Q: The target is a universal stress protein from Haloarculaceae.

Target sequence: MTDALESETMYHVVMGVAPEDDTLGEKLEAVLDLPGEVRVSVVHVTDDPDDIESVPSVARALDTLGTAGVDARAVTRPGDPPRAVLDVATEEDADCICVGARRRTPAGKRGLRPGAQRIVVTADQPVLVVGDLPENETPRS

Starting binder: MSEDDLEVSAEVLREPDGTFIDAVVRDLRTGERWFLFVFLPKDGSAPELSAARPYKGDRYLFRKDDPEERRRAAELYERFKRRFLALR

Modelled complex:
Amino acid sequence: MTDALESETMYHVVMGVAPEDDTLGEKLEAVLDLPGEVRVSVVHVTDDPDDIESVPSVARALDTLGTAGVDARAVTRPGDPPRAVLDVATEEDADCICVGARRRTPAGKRGLRPGAQRIVVTADQPVLVVGDLPENETPRS
Amino acid sequence: MSEDDLEVSAEVLREPDGTFIDAVVRDLRTGERWFLFVFLPKDGSAPELSAARPYKGDRYLFRKDDPEERRRAAELYERFKRRFLALR
Repeated sequence: MTDALESETMYHVVMGVAPEDDTLGEKLEAVLDLPGEVRVSVVHVTDDPDDIESVPSVARALDTLGTAGVDARAVTRPGDPPRAVLDVATEEDADCICVGARRRTPAGKRGLRPGAQRIVVTADQPVLVVGDLPENETPRS
Repeated sequence: MSEDDLEVSAEVLREPDGTFIDAVVRDLRTGERWFLFVFLPKDGSAPELSAARPYKGDRYLFRKDDPEERRRAAELYERFKRRFLALR
């Protein structure tokens, strides 16, 4: 019975979380809307893995998920965010990857949008993409 | 002059290894919509494709390991290939 929280009936989501993550609320909302029981690995890429839970975006993610009753834990990796997310998903045999697709500013090196595309085309797992996608574009000619 | 069935809010992002295209594809005959990711490698190798239908508002669930999703991505790409290649 000690393994109930990690049973195969639990849908495991790997979520990439950046330090300045302007899609974080949307990713959390999307994961909380998934049917059934979910657990989340919050992946944060940093060269400084000291107190990861004090990183504001990570702390907010863990708090939001925990308040909603979702089992969540933080995972740190050095290096490149898209690769880190893919690697964690493979290593943990995740059921799904959740990424943000916030549109890029011309000056930004946020990486969320190019990173999201690389994850989508590379991942073997389903990828849940959230953010300002042009889903509701209206045709007028 | 025939109207095509492509209604596009497309973004193009060129990277050192190739060109990323993300598009909403709308079939004007059926009203169906998909979000399509296209990666065109710089070296000219085969494109990498993923397609999904909208899932609850501004979300898309891509299941590249699903044969039906892969088939749909290929169909959408081939249908509009000339337009996507022109965006490289």

All structures and binding outcomes here are computed from models of the complex, not measured. What does p.Ser9Val/p.Asp22Gln do to the binder?

A: It is expected to reduce affinity sharply. In the starting design, our baseline, Ser9 on strand 1 has no steady target contact, and Asp22 on strand 2 only grazes the target's Gln117. The mutant has no reliable docked position. Such sparse contacts don't explain the loss, and neither mutation can be singled out.

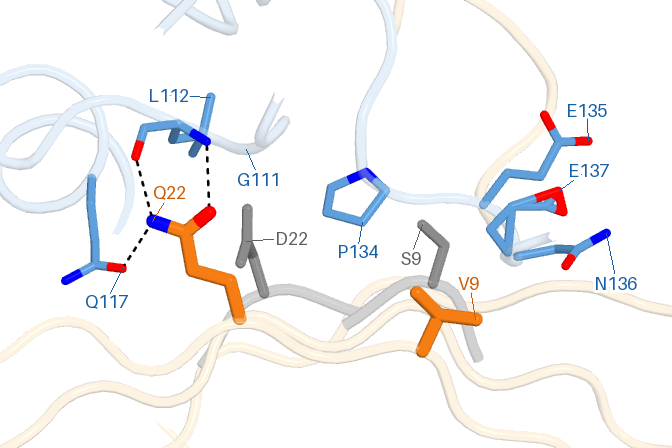
Close-up of p.Ser9Val/p.Asp22Gln with target Leu112, Gln117 and Pro134, showing old side chains in gray, new ones in orange and target residues in blue. Throughout, dashed lines are the polar contacts of just the one model drawn; the description keeps to bonds found in a majority of the models.

Q: What about p.Glu48Arg/p.Lys64Arg?

A: This pair is expected to enhance affinity and becomes the baseline. Glu48 on strand 4 rests against target Val121, which Arg48 only brushes. Loop residue Lys64 hydrogen-bonds to the backbone of Val121, while Arg64 also reaches the backbones of target Thr122 and Ala123. Arginine's several donors plausibly suit this run of carbonyls, though the two mutations aren't separated.

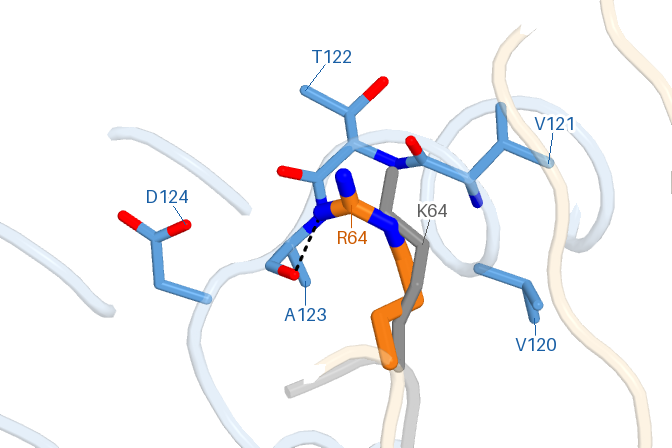
Position 64 in p.Lys64Arg, with target Val121, Thr122 and Ala123.

Q: And p.Ala10Tyr, on strand 1?

A: Predicted affinity stays about the same. Neither side chain touches the target steadily, so the ring apparently has nothing to grip, and the baseline stands.

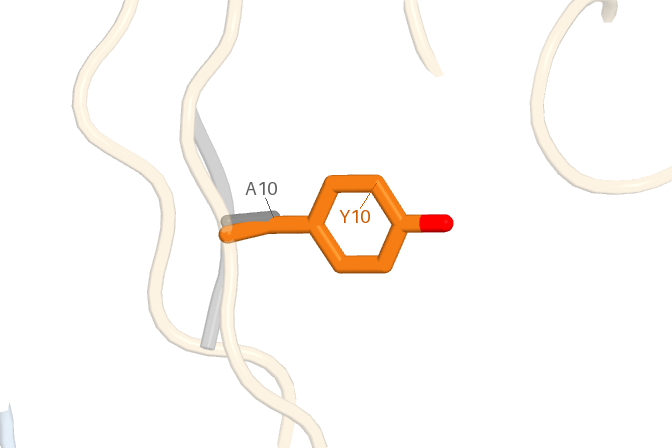
The p.Ala10Tyr site, with no target residue close enough to draw.

Q: How does p.Leu61Val fare, on strand 5?

A: Little change in affinity is expected, and Leu61 stays. Leucine lies against target Leu128, whereas the shorter valine just skims Pro126, Val127 and Leu128. The extra reach seems dispensable.

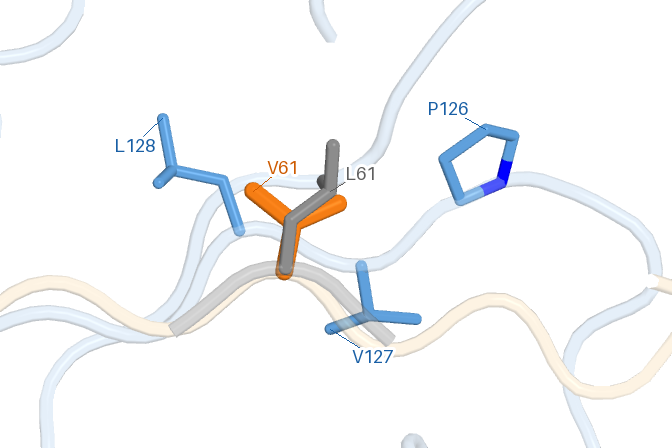
Close-up of p.Leu61Val with target Pro126, Val127 and Leu128.

Q: Next door, what does p.Tyr60Ile do?

A: It too is expected to leave affinity about level and isn't kept. Isoleucine loses tyrosine's hydrogen bond to target Asn136 but retains the backbone pairing with Val129 and the contact with Leu133. Those shared features probably matter more than the hydroxyl.

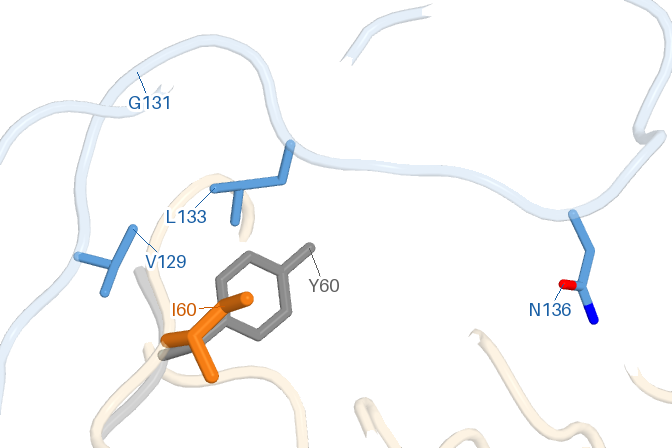
Close-up of p.Tyr60Ile with target Val129, Leu133 and Asn136.

Q: What happens with p.Glu15Trp?

A: A large reduction in affinity is expected, so Glu15 stays. This strand 1 residue only grazes target Arg118, yet with tryptophan the binder finds no dependable placement. Losing a negative charge near that arginine may matter, but so light a contact doesn't account for the size of the drop.

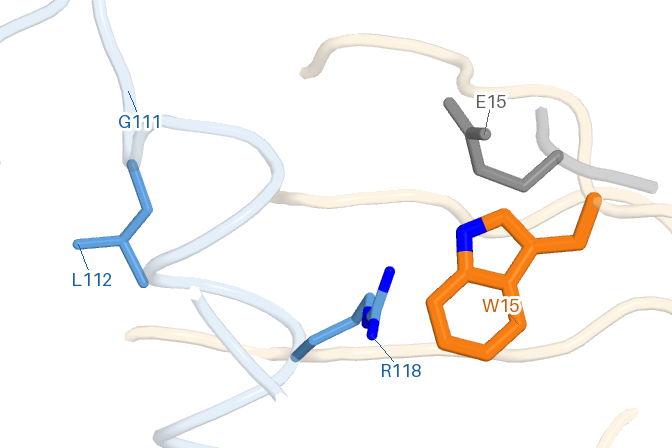
Close-up of p.Glu15Trp with target Gly111, Leu112 and Arg118.

Q: And p.Phe35Trp, on strand 3?

A: This is expected to enhance affinity and joins the baseline. Phenylalanine leans on target Leu133, while tryptophan spreads across Gly111, Leu112, Val129 and Pro134. The larger ring likely covers this nonpolar patch more fully.

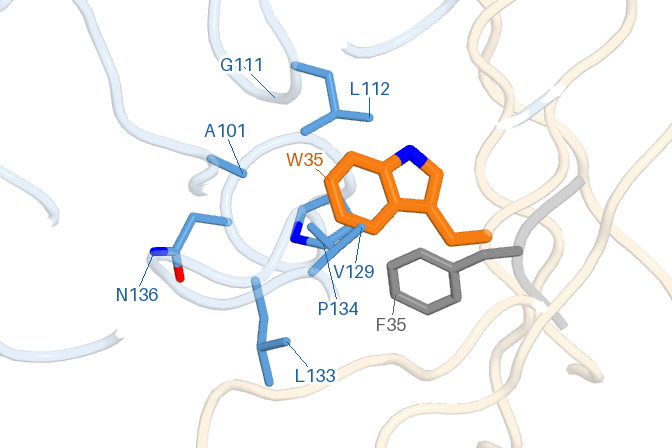
Close-up of p.Phe35Trp with target Leu112, Val129, Leu133 and Pro134.

Q: What comes of p.Glu7Arg/p.Glu15Ala?

A: The mutant is expected to reduce affinity greatly and is dropped. Glu7 on strand 1 has no lasting target contact, Glu15 brushes target Arg118, and without them the docking is uncertain. Since both small and large replacements at 15 accompany steep losses, the missing glutamate is a suspect, although Arg7 could contribute.

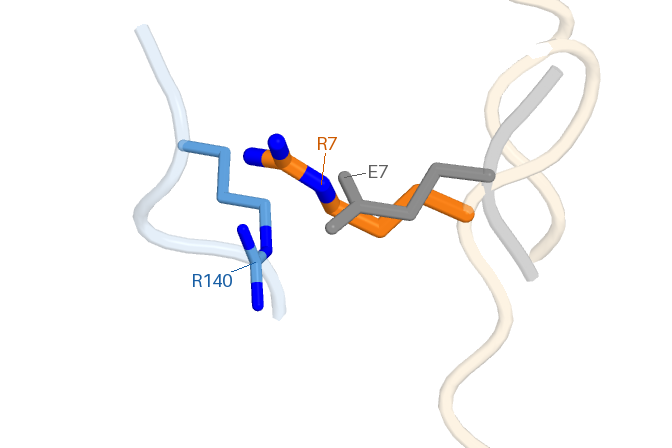
The p.Glu7Arg mutation with target Arg140, the mutant laid onto the earlier design's pose.

Q: How about p.Leu13Lys/p.Arg48Leu?

A: No real change in affinity is expected, so the baseline holds. On strand 1, Lys13 loosens leucine's contact with target Pro114. Leu48 removes a positive charge near target Arg118 and settles against Val121. The effects may cancel, or both may be small.

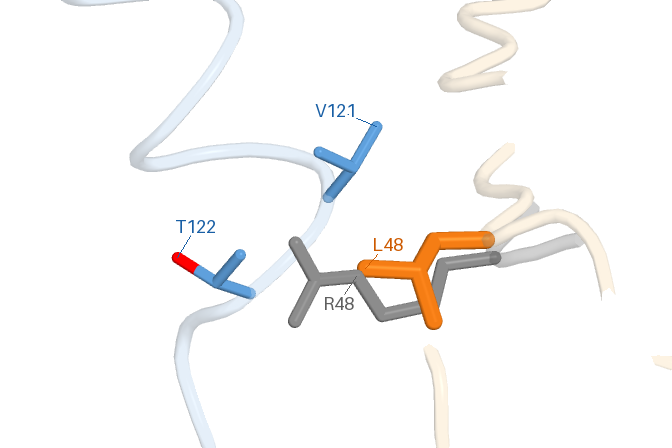
Position 48 in p.Arg48Leu, with target Val121 and Thr122.

Q: What does p.Phe37Trp/p.Arg59Ser do?

A: It is expected to reduce affinity and is set aside. On strand 3, Phe37 contacts target Leu112, Gln117 and Val120; tryptophan trades Leu112 for Ala116 and Val129. On strand 5, Ser59 loses arginine's salt bridge to target Asp33 and its contact with Ala30. The binder shifts, and its Trp35 leaves Leu112 and Val129. Crowding, the lost bridge or both could be responsible.

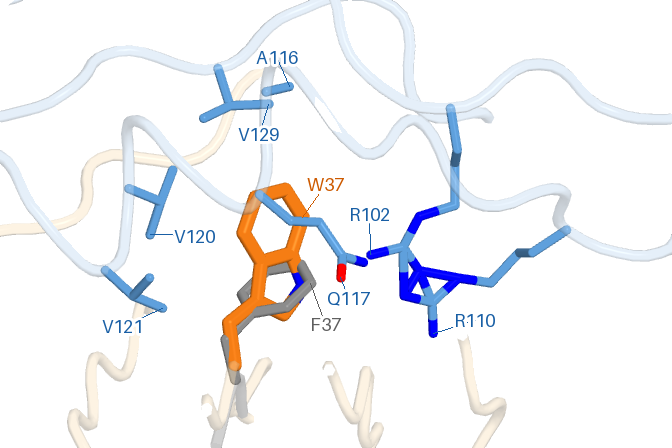
Position 37 in p.Phe37Trp, with target Ala116, Gln117, Val120 and Val129.

Q: And p.Glu69Gln, in the binder's first helix?

A: Enhanced affinity is expected, making this the baseline. Neither residue contacts the target steadily, so any effect is presumably indirect. Elsewhere, binder Arg33 gains a salt bridge to target Glu135, and binder Tyr55 meets Leu128, while a few other contacts lapse. Shedding a negative charge might help against this acidic target, but the contacts don't establish a cause.

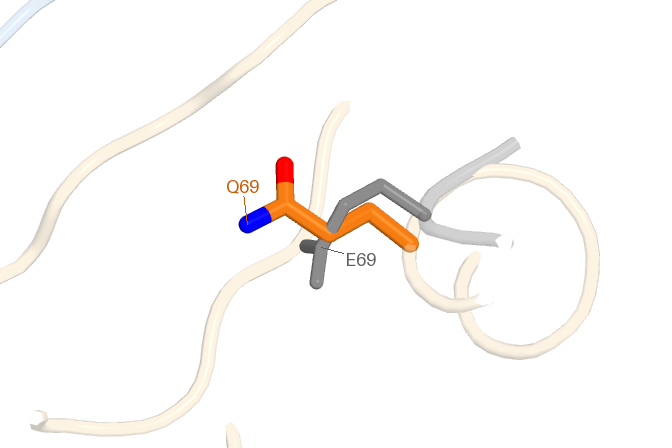
The p.Glu69Gln site, with no target residue within drawing range.

Q: What about p.Trp35Phe/p.Arg63Met?

A: Together they are expected to reduce affinity, and neither is kept. In this baseline Trp35 covers target Ala101, Leu112, Val129 and Leu133, while phenylalanine reaches only the two leucines. In the loop, Met63 touches target Pro126 as arginine does. The earlier gain with tryptophan points toward the smaller ring as a cause, though methionine isn't examined alone.

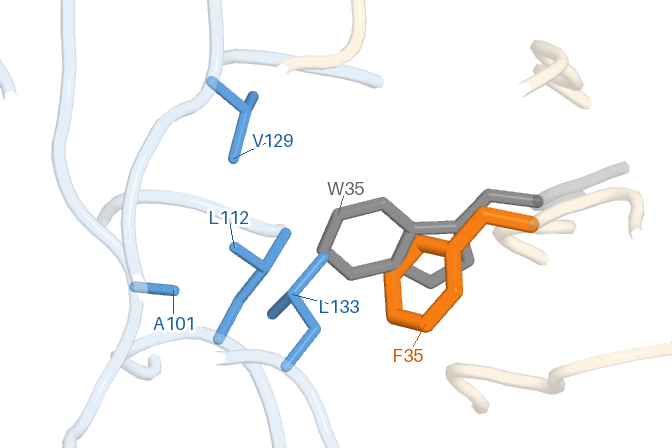
Position 35 in p.Trp35Phe, with target Ala101, Leu112, Val129 and Leu133.

Q: How does p.Phe20Asn fare, on strand 2?

A: Affinity is expected to fall, so Phe20 remains. Its ring lies against target Gln117 and Arg118, whereas asparagine keeps only Gln117. Binder Glu15 gains a salt bridge to Arg118, but this apparently can't replace a broad aromatic face against those long side chains.

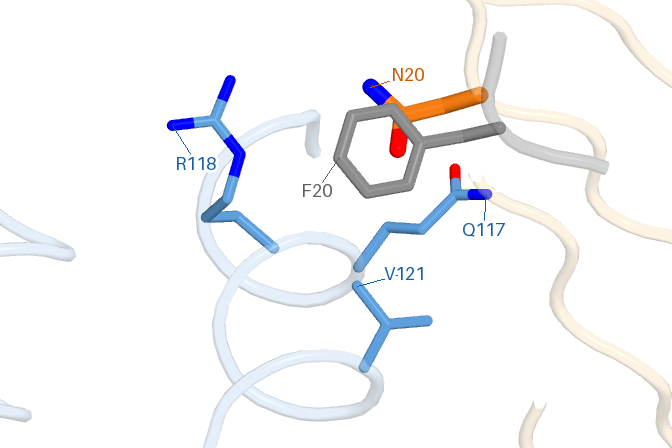
Close-up of p.Phe20Asn with target Gln117, Arg118 and Val121.

Q: And p.Leu13Val?

A: Predicted affinity is essentially unchanged, and leucine stays. Valine gives up target Pro114 and just brushes Gln117. Together with the lysine mutant, this suggests that the Pro114 contact contributes little.

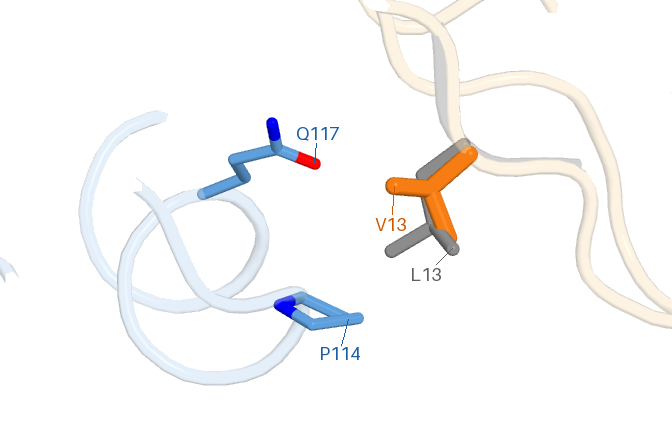
Close-up of p.Leu13Val with target Pro114 and Gln117.

Q: What happens with p.Glu15Phe/p.Arg64Lys?

A: This is expected to reduce affinity drastically and isn't adopted. In the baseline, Glu15 grazes target Arg118 and Arg64 forms a salt bridge with target Asp124; the mutant has no trustworthy docked position. Lys64 is compatible with docking in the starting design, so suspicion falls more on replacing Glu15, without proof.

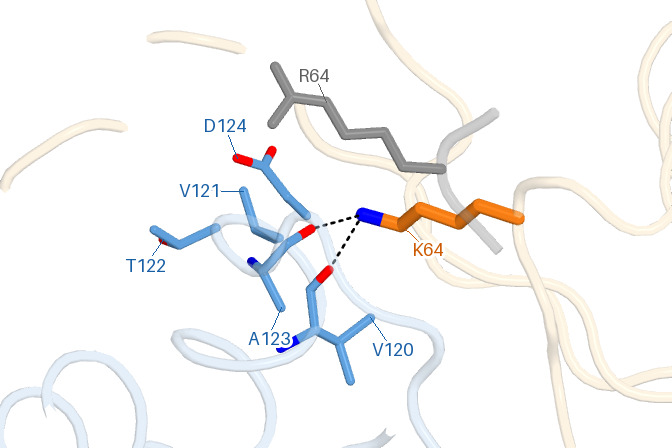
Position 64 in p.Arg64Lys, with target Val121, Thr122 and Asp124.

Q: What does p.Arg26Lys do, on strand 2?

A: It is expected to make little difference to affinity, so Arg26 stays. Arginine lightly touches target Glu135 and Asn136, and lysine only Asn136. Either positive residue seems to serve at this fringe.

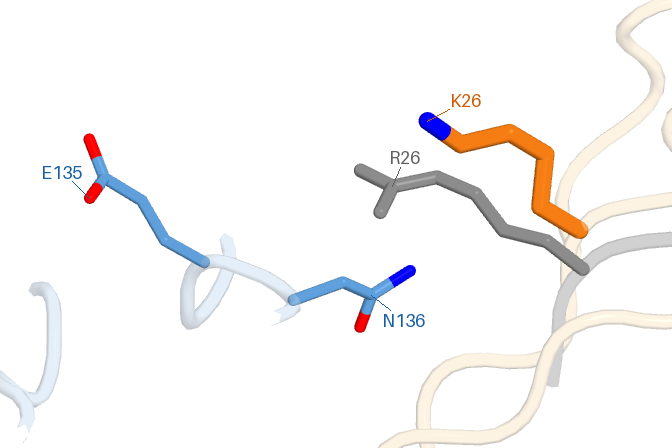
Close-up of p.Arg26Lys with target Glu135 and Asn136.

Q: Which design comes out best overall?

A: The one carrying p.Phe35Trp/p.Glu48Arg/p.Lys64Arg/p.Glu69Gln. It is expected to enhance affinity greatly over the start, and its interface is modelled with confidence.

Final binder: MSEDDLEVSAEVLREPDGTFIDAVVRDLRTGERWWLFVFLPKDGSAPRLSAARPYKGDRYLFRRDDPEQRRRAAELYERFKRRFLALR

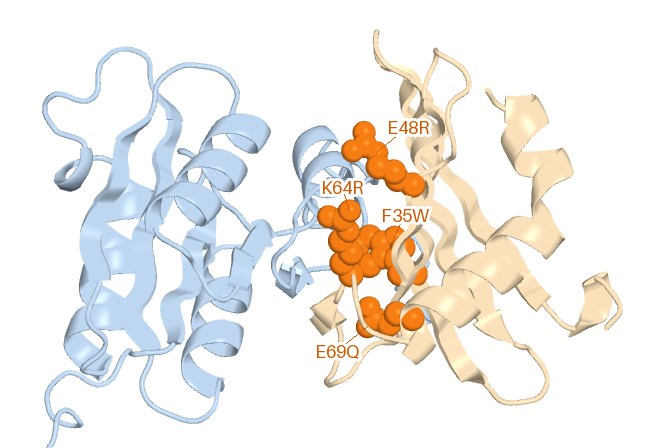
The whole final complex, with the target pale blue, the binder pale orange and side chains that differ from the start as orange spheres.

Q: So what does this target want from a binder?

A: The predictions favor a strand laid along the target's own, with the backbones of binder Tyr60 and Phe62 pairing with target Val129 and Val127. Aromatic side chains surround it. Tryptophan at binder position 35 covers the patch around target Leu112, Val129 and Leu133, Phe20 lies on Gln117 and Arg118, and Phe37 and Phe62 meet Val120.

Complementary charges line the rim. Binder Lys56 and Arg59 pair with target Asp33, binder Arg64 with Asp124, binder Arg33 with Glu135, and binder Asp17 with Arg118, though none of these bridges is tested alone. Glutamine is favored over glutamate at binder position 69, away from the interface, while positions 10, 13, 26, 60 and 61 tolerate the replacements tried.

The predictions argue against shrinking the rings at 20 or 35, enlarging Phe37 while removing Arg59, or combining Val9 with Gln22. They also favor keeping Glu15: it makes little contact, yet every mutant lacking it suffers a steep predicted loss of affinity.